# A nanobody against the endolytic transglycosylase MltG

Target, MltG from an Actinomycetes bacterium: MLVIASMVEKEAIAPDERPKIAAVIYNRLHARMPLGIDATIRYALNVPGTQPLHQSQLANPTPYNTRLHAGLPPGPIANPGLASIQAAAHPAHVDYLYFVRKPDKVHHFFTASFAAFQAYASSHGF

Starting nanobody, numbered sequentially: QVQLQESGGGLVQAGGSLRLSCAASGSLSSNNAMGWYRQAPGKQRELVAAIISDGSANYANSVKGRFTISRDNAANTVYLQMNSLKPEDTAVYYCNVFEQVSINTVEQYWGQGTQVTVSS

Folding the sequences together gives this model.
């Protein structure tokens, strides 16, 4: 739970979306999908959020690399706040697997369908 | 970066068949779709078919039953088998790759296009 909460802490922007982001993490774990949370790579390699990740860093075989490995990273990647801990303990009751930031740069479009995700991203200039 | 190499277009008589292929260079994330769009002169580009990395496929209504999309995940290559071709299928066909590169980041890539011309 603390590992999941630390990833929610790093991914959430809008406060009301924390339970939905937690749900995506749990749903990907159940589906054995890679989490793809680049903050886990940044943690393992001490790369600040202000710097782009290079190709060699994205390919690094660290157990924290959630692009390459299904499952949780070996440990927490941040000290999560209470709201992120609560969201990890009480995820939203949804089947979402994908999300992408909306044009307002605060909220996300969530979906369980890769086809719907692709359609949304294409129509909004991704 | 992903680069796309298309092949297989050309001129064919109505009722004939063509097979398009598109190979993606570089690494793709596990969450991706490969597919084909087409654009006829004076028309908007339209989805023809797409296939997700898990093998799930979807088709435009105008090509269902005639076109079959498939992929080789090991080779990052998508194929479009086009049977029972009609003059209305004449268009430039574009390979498309859509990938989720991280949980909240997507990338989209396009081929240069290959002409398919169906003569009556």
């Amino acid at each position: 739970m603390l590992v999941i909460a630390s990833m929610v802490e790093k991914e959430a922007i809008a406060p009301d979306e924390r339970p939905k982001i937690a749900a995506v993490i749990y749903n990907r774990l159940h589906a054995r999908m890679p989490l793809g949370i680049d903050a886990t790579i940044r943690y393992a390699l001490n790369v600040p959020g202000t710097q782009p990740l290079h190709q060699s860093q994205l390919a690094n075989p660290t157990p924290y690399n959630t692009r390459l490995h299904a499952g949780l990273p070996p440990g927490p990647i941040a000290n999560p706040g209470l709201a992120s801990i609560q969201a990890a303990a009480h995820p939203a009751h949804v089947d979402y697997l994908y999300f992408v930031r909306k044009p307002d740069k605060v909220h996300h479009f969530f979906t369980a369908s890769f086809a719907a995700f692709q359609a949304y991203a294409s129509s909004h200039g991704f | 970066q992903v680069q796309l190499q298309e092949s297989g277009g050309g001129l064919v008589q109505a009722g004939g068949s063509l097979r398009l292929s598109c190979a993606a260079s570089g690494s793709l994330s596990s969450n991706n779709a490969m597919g084909w769009y087409r654009q006829a002169p004076g028309k908007q580009r339209e989805l023809v078919a797409a296939i997700i990395s898990d093998g799930s496929a979807n088709y435009a209504n105008s090509v269902k039953g005639r076109f079959t999309i498939s992929r080789d995940n090991a080779a990052n290559t998508v194929y479009l088998q086009m049977n029972s071709l009609k003059p209305e299928d004449t268009a430039v066909y574009y390979c498309n790759v859509f990938e989720q590169v991280s949980i909240n980041t997507v990338e989209q890539y396009w081929g240069q296009g290959t002409q398919v011309t169906v003569s009556s």

The target site combines a helix bearing Phe114, Phe117, Gln118 and Ala121, a strand from Tyr98 to Val100, and nearby residues including Arg28, Gly36 and Phe126. The binder meets it mainly through CDR3.

All structures and effects here come from computation, not experiment. Each step modifies the best design so far, called the reference.

## CDR3 along the helix and strand

Step 1. Binder Phe98 packs on target Phe114, Phe117, Gln118 and Ala121. Is Phe98 to Trp tolerated without loss of affinity?

Prediction: No, affinity is lost. The variant finds no reliable pose, perhaps because the larger indole fits poorly against the helix.

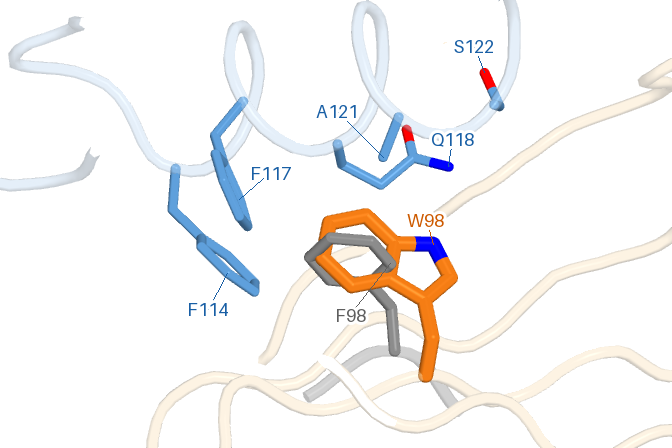
Phe98 to Trp by target Phe114 and Phe117, with the old side chain gray, the new orange and the target blue. Throughout, dashed lines are the polar contacts of just the one model drawn; the description keeps to bonds found in a majority of the models.

Step 2. Binder Gln100 hydrogen-bonds to target Arg28 and rests on Phe117. Is Gln100 to Glu favourable or unfavourable for binding?

Prediction: Favourable, and this becomes the reference. Glu keeps the Phe117 contact and forms a salt bridge with Arg28, the likely source of the gain. Binder Ser102 gains a hydrogen bond to target Asp38, while binder Asn104 trades target Glu11 for the backbone of Phe99 and Arg101.

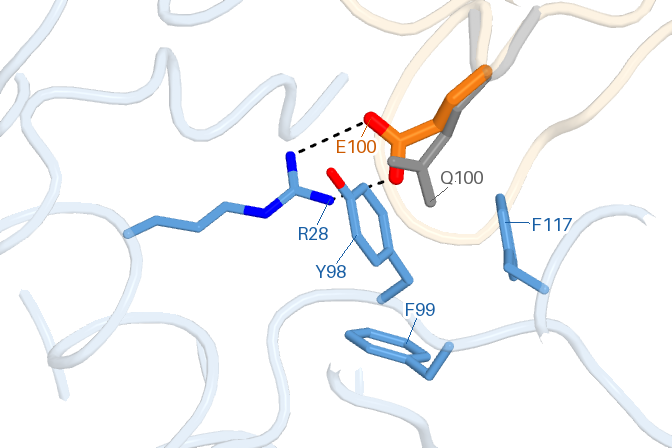
Gln100 to Glu beside target Arg28 and Phe117.

Step 3. Binder Val106 lies against target Phe117 and Phe126. True or false: Val106 to Pro weakens binding.

Prediction: False, binding strengthens, and Pro is carried forward. Its ring also reaches target Val100 and Ala121, and binder Glu100 settles against target Tyr98. Pro probably fills this hydrophobic patch better while stiffening the loop.

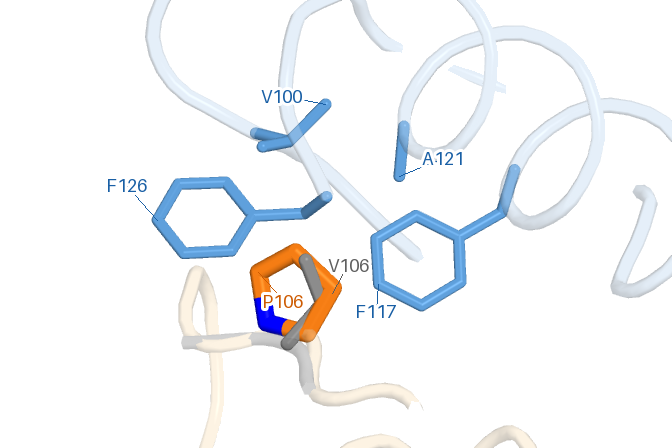
Val106 to Pro among target Val100, Phe117, Ala121 and Phe126.

Step 4. Binder Gln108 now only grazes target Ser122 and Phe126. How is binding affected by Gln108 to Phe?

Prediction: Hardly at all, so Gln stays. Phe packs on target Gln118, Ala121, Ser122 and Phe126, but the added contact brings no clear benefit.

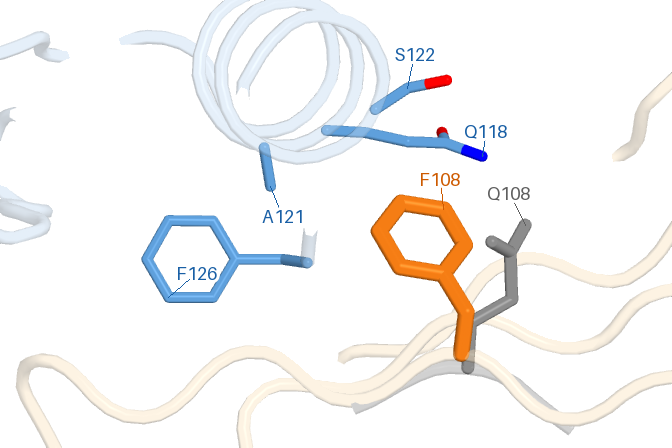
Gln108 to Phe near target Gln118, Ala121, Ser122 and Phe126.

Step 5. At that same light contact with target Ser122 and Phe126, is binder Gln108 to Val tolerated?

Prediction: No, affinity falls sharply. Val merely brushes Phe126, and binder Val101 loses its backbone hydrogen bond to target Arg67. Since Gln and Phe both fit, branching close to the backbone may be what disturbs the loop.

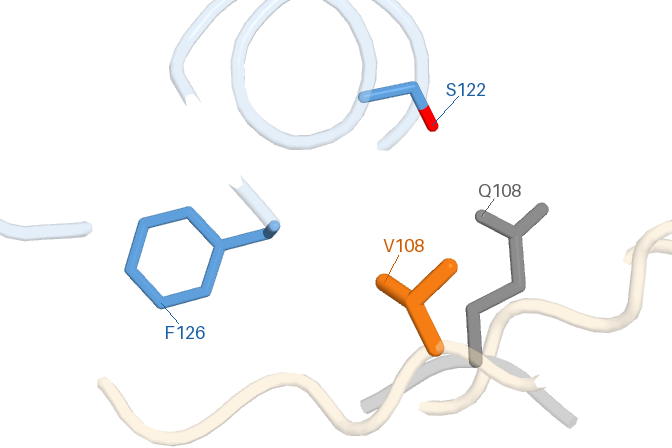
Gln108 to Val near target Ser122 and Phe126.

Step 6. Binder Asp54 in CDR2 has no steady contact, while Pro106 touches target Val100, Phe117, Ala121 and Phe126. Is Asp54 to Ser together with Pro106 to Val favourable or unfavourable?

Prediction: Unfavourable. Ser54 makes no lasting contact either, and Val gives up Val100 and Ala121. This reverses step 3, so losing Pro is the likely cause.

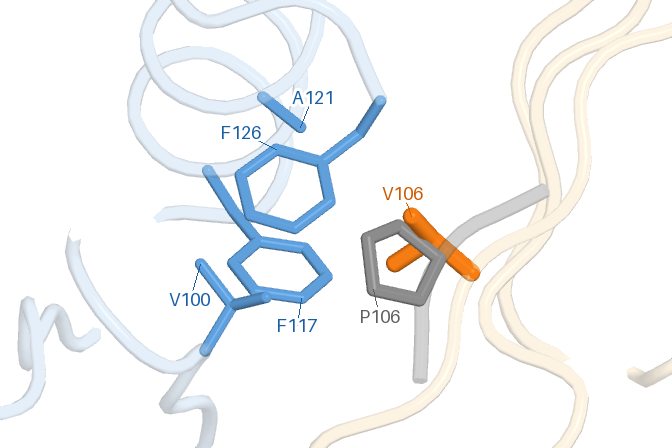
Pro106 to Val among target Val100, Phe117, Ala121 and Phe126.

Step 7. Binder Phe98 still covers the target helix from Phe114 to Ala121. True or false: Phe98 to Asp weakens binding.

Prediction: True, and greatly. No dependable pose emerges, plausibly because a short, charged side chain cannot replace a ring on this largely nonpolar surface.

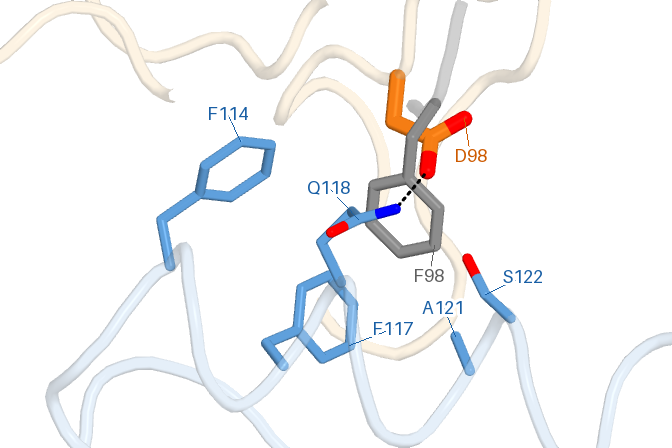
Phe98 to Asp by target Phe114, Phe117 and Ala121.

Step 8. Binder Pro106 sits among target Val100, Phe117, Ala121 and Phe126. How is binding affected by Pro106 to Asp?

Prediction: Very negatively. The binder's placement becomes uncertain. Burying a carboxylate among these hydrophobic side chains is probably costly.

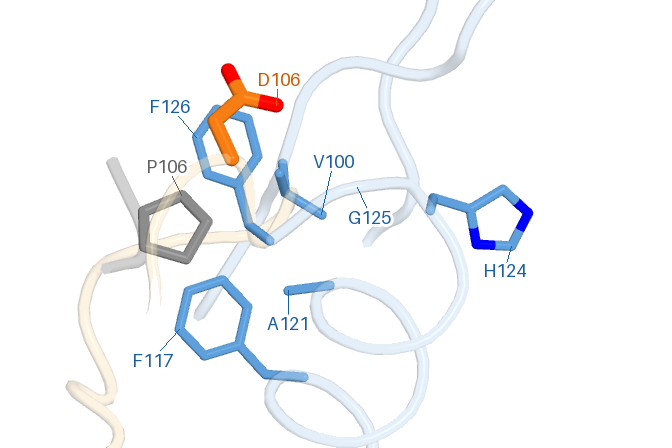
Pro106 to Asp, laid onto the earlier pose, near target Val100, Phe117 and Phe126.

## CDR1 and the middle of CDR3

Step 9. Binder Asn32 in CDR1 just brushes target Phe114. Is Asn32 to Trp tolerated without loss of affinity?

Prediction: No, affinity drops. Trp finds no steady partner, and the pose shifts, perhaps to accommodate its bulk. Binder Tyr37 reaches target Ser122 and binder Glu99 pairs with target Arg67, but the salt bridge from binder Glu100 to Arg28 breaks.

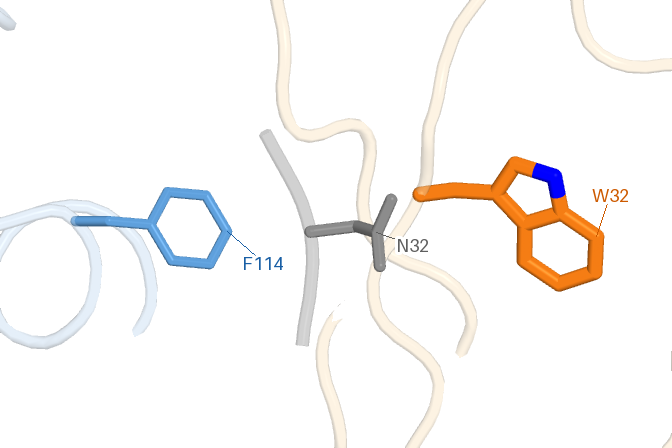
Asn32 to Trp near target Phe114.

Step 10. Binder Glu100 pairs with target Arg28 and packs on Tyr98 and Phe117. Is Glu100 to Gln favourable or unfavourable?

Prediction: Strongly unfavourable. Gln retains only Phe117, and binder Asn104 swings from the target strand back to Glu11. The two side chains are similar in shape, so, as in step 2, the charge appears decisive.

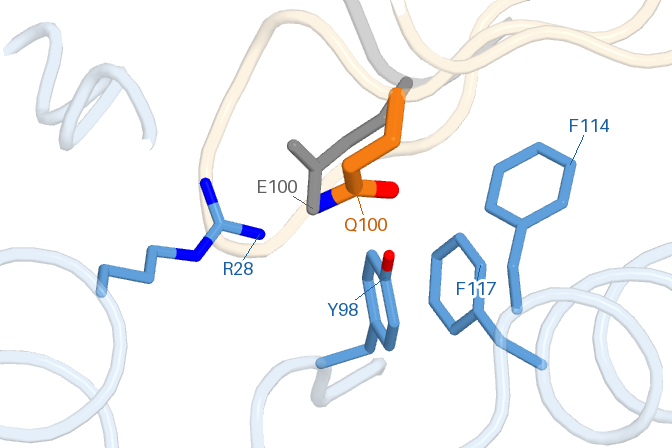
Glu100 to Gln beside target Arg28, Tyr98 and Phe117.

Step 11. Binder Asn104 packs on target Phe99 and Val100, and hydrogen-bonds to His108 and the backbone of Phe99 and Arg101. True or false: Asn104 to Tyr weakens binding.

Prediction: True, by a wide margin. Tyr lies against target Glu11 and Phe99 without those hydrogen bonds, and binder Asn31 leaves target Phe114. The ring may be too large to sit close to the strand.

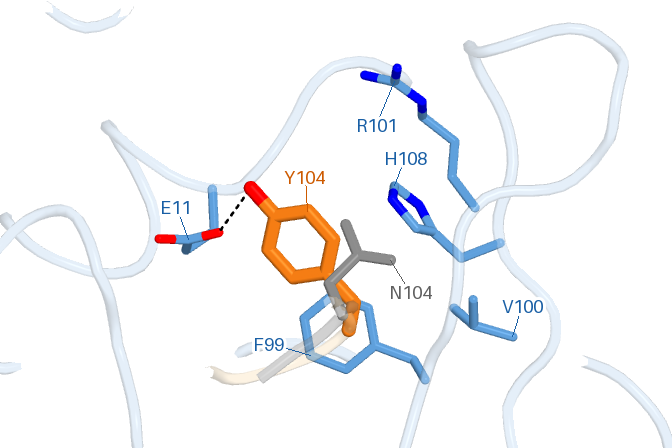
Asn104 to Tyr near target Glu11, Phe99 and His108.

Step 12. Binder Ile103 touches target Arg28, Gly36, Ile37 and Phe99, and its backbone hydrogen-bonds to that of Gly36. How is binding affected by Ile103 to Val?

Prediction: It isn't, really, and Ile stays. Val loses Arg28 but keeps the other packing and the backbone bond, which seems sufficient.

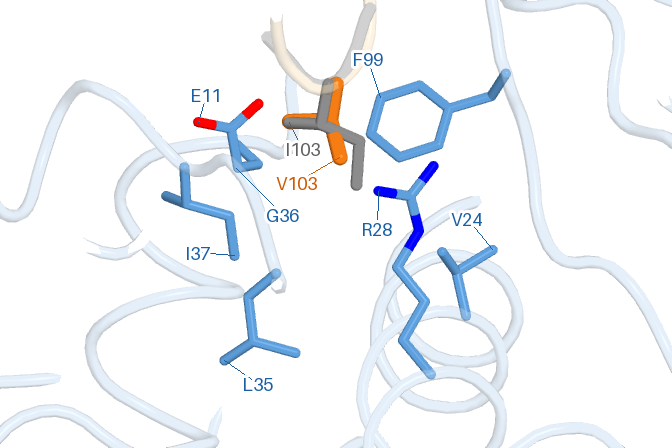
Ile103 to Val near target Arg28, Gly36, Ile37 and Phe99.

Step 13. Binder Asn31 rests on target Tyr98 and Phe114. Is Asn31 to Arg tolerated?

Prediction: Yes, with affinity about unchanged, so Asn stays. Arg adds packing on target Met33 and a hydrogen bond to Tyr98. Binder Asn104 loses its backbone bond to target Phe99, possibly offsetting that.

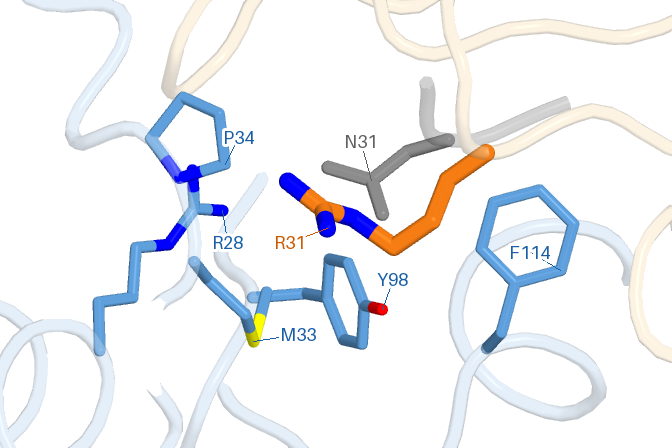
Asn31 to Arg near target Met33, Tyr98 and Phe114.

## Contacts around the target's aromatic residues

Step 14. Binder Phe98 lies on target Phe114, Phe117, Gln118 and Ala121. Is Phe98 to Leu favourable or unfavourable?

Prediction: Very unfavourable. Leu touches only Gln118. Hydrophobicity alone seems insufficient, as a ring of Phe's size appears necessary to span this surface.

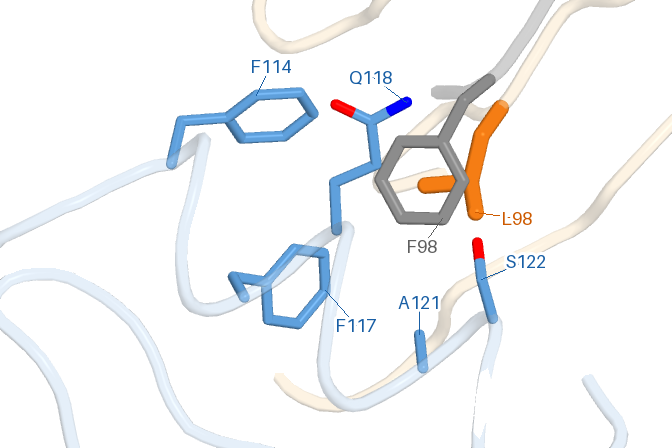
Phe98 to Leu by target Phe114, Phe117 and Gln118.

Step 15. Binder Pro106 occupies the patch around target Phe117, and Gln108 skims target Ser122 and Phe126. True or false: Pro106 to Lys with Gln108 to Phe weakens binding.

Prediction: True, severely. Lys hydrogen-bonds to the target Phe99 backbone but loses Ala121, while Phe packs on Ala121, Ser122 and Phe126. Binder Asn104 loses its backbone bond to Phe99. The Phe substitution alone is neutral in step 4, so exchanging rigid Pro for flexible, charged Lys is the likelier cause.

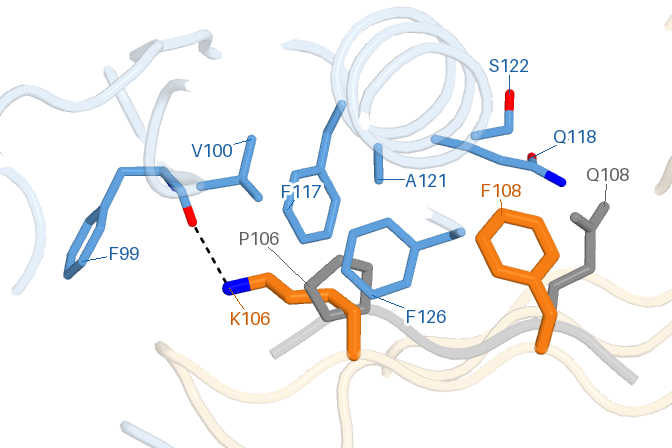
Pro106 to Lys and Gln108 to Phe near target Phe99, Phe117 and Phe126.

Step 16. Binder Ala33 lightly touches target Phe114 and Gln118, and Asn104 hydrogen-bonds to target Phe99, Arg101 and His108. How is binding affected by Ala33 to Ser with Asn104 to Ser?

Prediction: Positively, and both enter the reference. Ser33 hydrogen-bonds to Gln118, while Ser104 keeps only packing on Phe99, so Asn's hydrogen bonds seem dispensable here. Neither substitution is tested alone, so the credit cannot be divided.

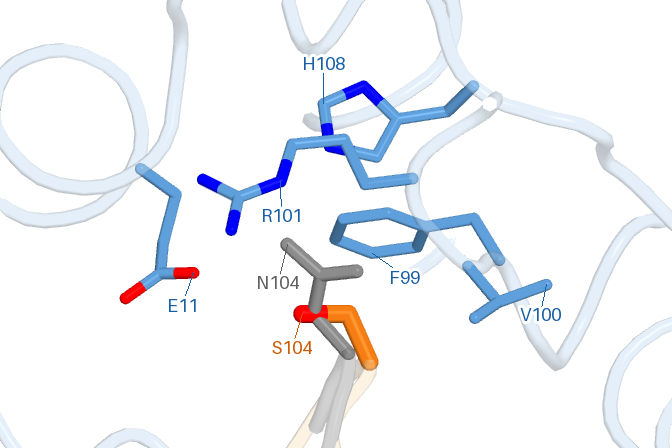
Asn104 to Ser near target Phe99, Val100, Arg101 and His108.

Step 17. Binder Phe98 packs on the target helix, and Ser102 hydrogen-bonds to target Asp38. Is Phe98 to Gln with Ser102 to Asn tolerated?

Prediction: No, affinity drops steeply, and no reliable pose is found. Losing the ring would fit the other results at position 98, though Asn102 may contribute.

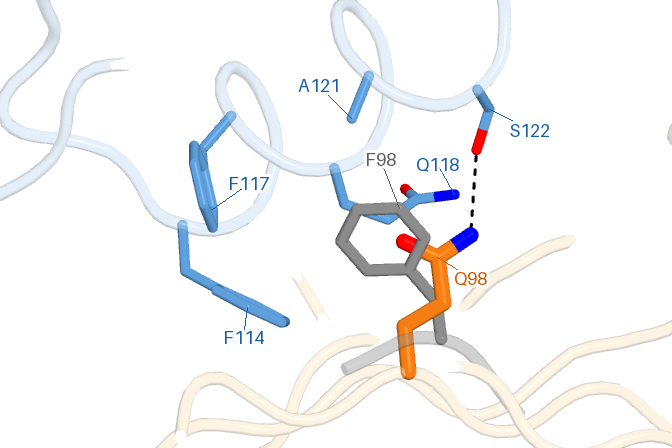
Phe98 to Gln by target Phe114, Phe117, Gln118 and Ala121.

## What the target wants

The best design comes from step 16 and carries Ala33 to Ser, Gln100 to Glu, Asn104 to Ser and Val106 to Pro. It is predicted to bind far better than the start, with a confidently modelled interface.

Final sequence: QVQLQESGGGLVQAGGSLRLSCAASGSLSSNNSMGWYRQAPGKQRELVAAIISDGSANYANSVKGRFTISRDNAANTVYLQMNSLKPEDTAVYYCNVFEEVSISTPEQYWGQGTQVTVSS

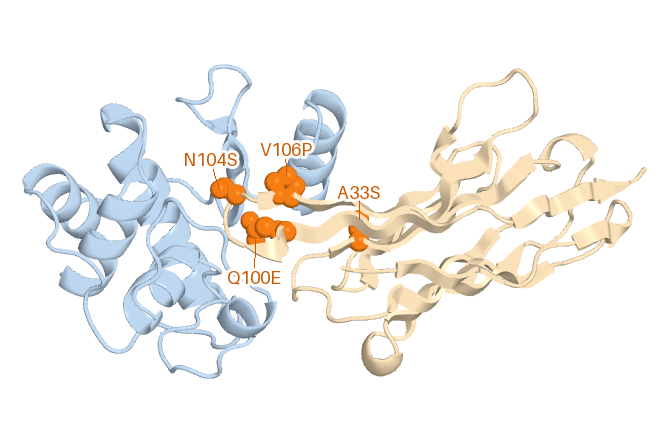
The final complex, with the target pale blue, the binder pale orange and the changed side chains as orange spheres.

The predictions favour a binder anchored by Phe98 on the target's Phe114 to Ala121 helix, a negatively charged Glu100 facing target Arg28, and Pro106 among target Val100, Phe117, Ala121 and Phe126. Binder position 103 suits Ile or Val, with its backbone bonded to target Gly36. Small, polar Ser at binder positions 33 and 104 is favoured as a pair.

Added contact alone, as with binder Arg31 or Phe108, brings no predicted gain. The predictions argue against replacing binder Phe98, neutralising position 100, putting charge at 106, placing bulky aromatics at 32 or 104, or using Val at 108.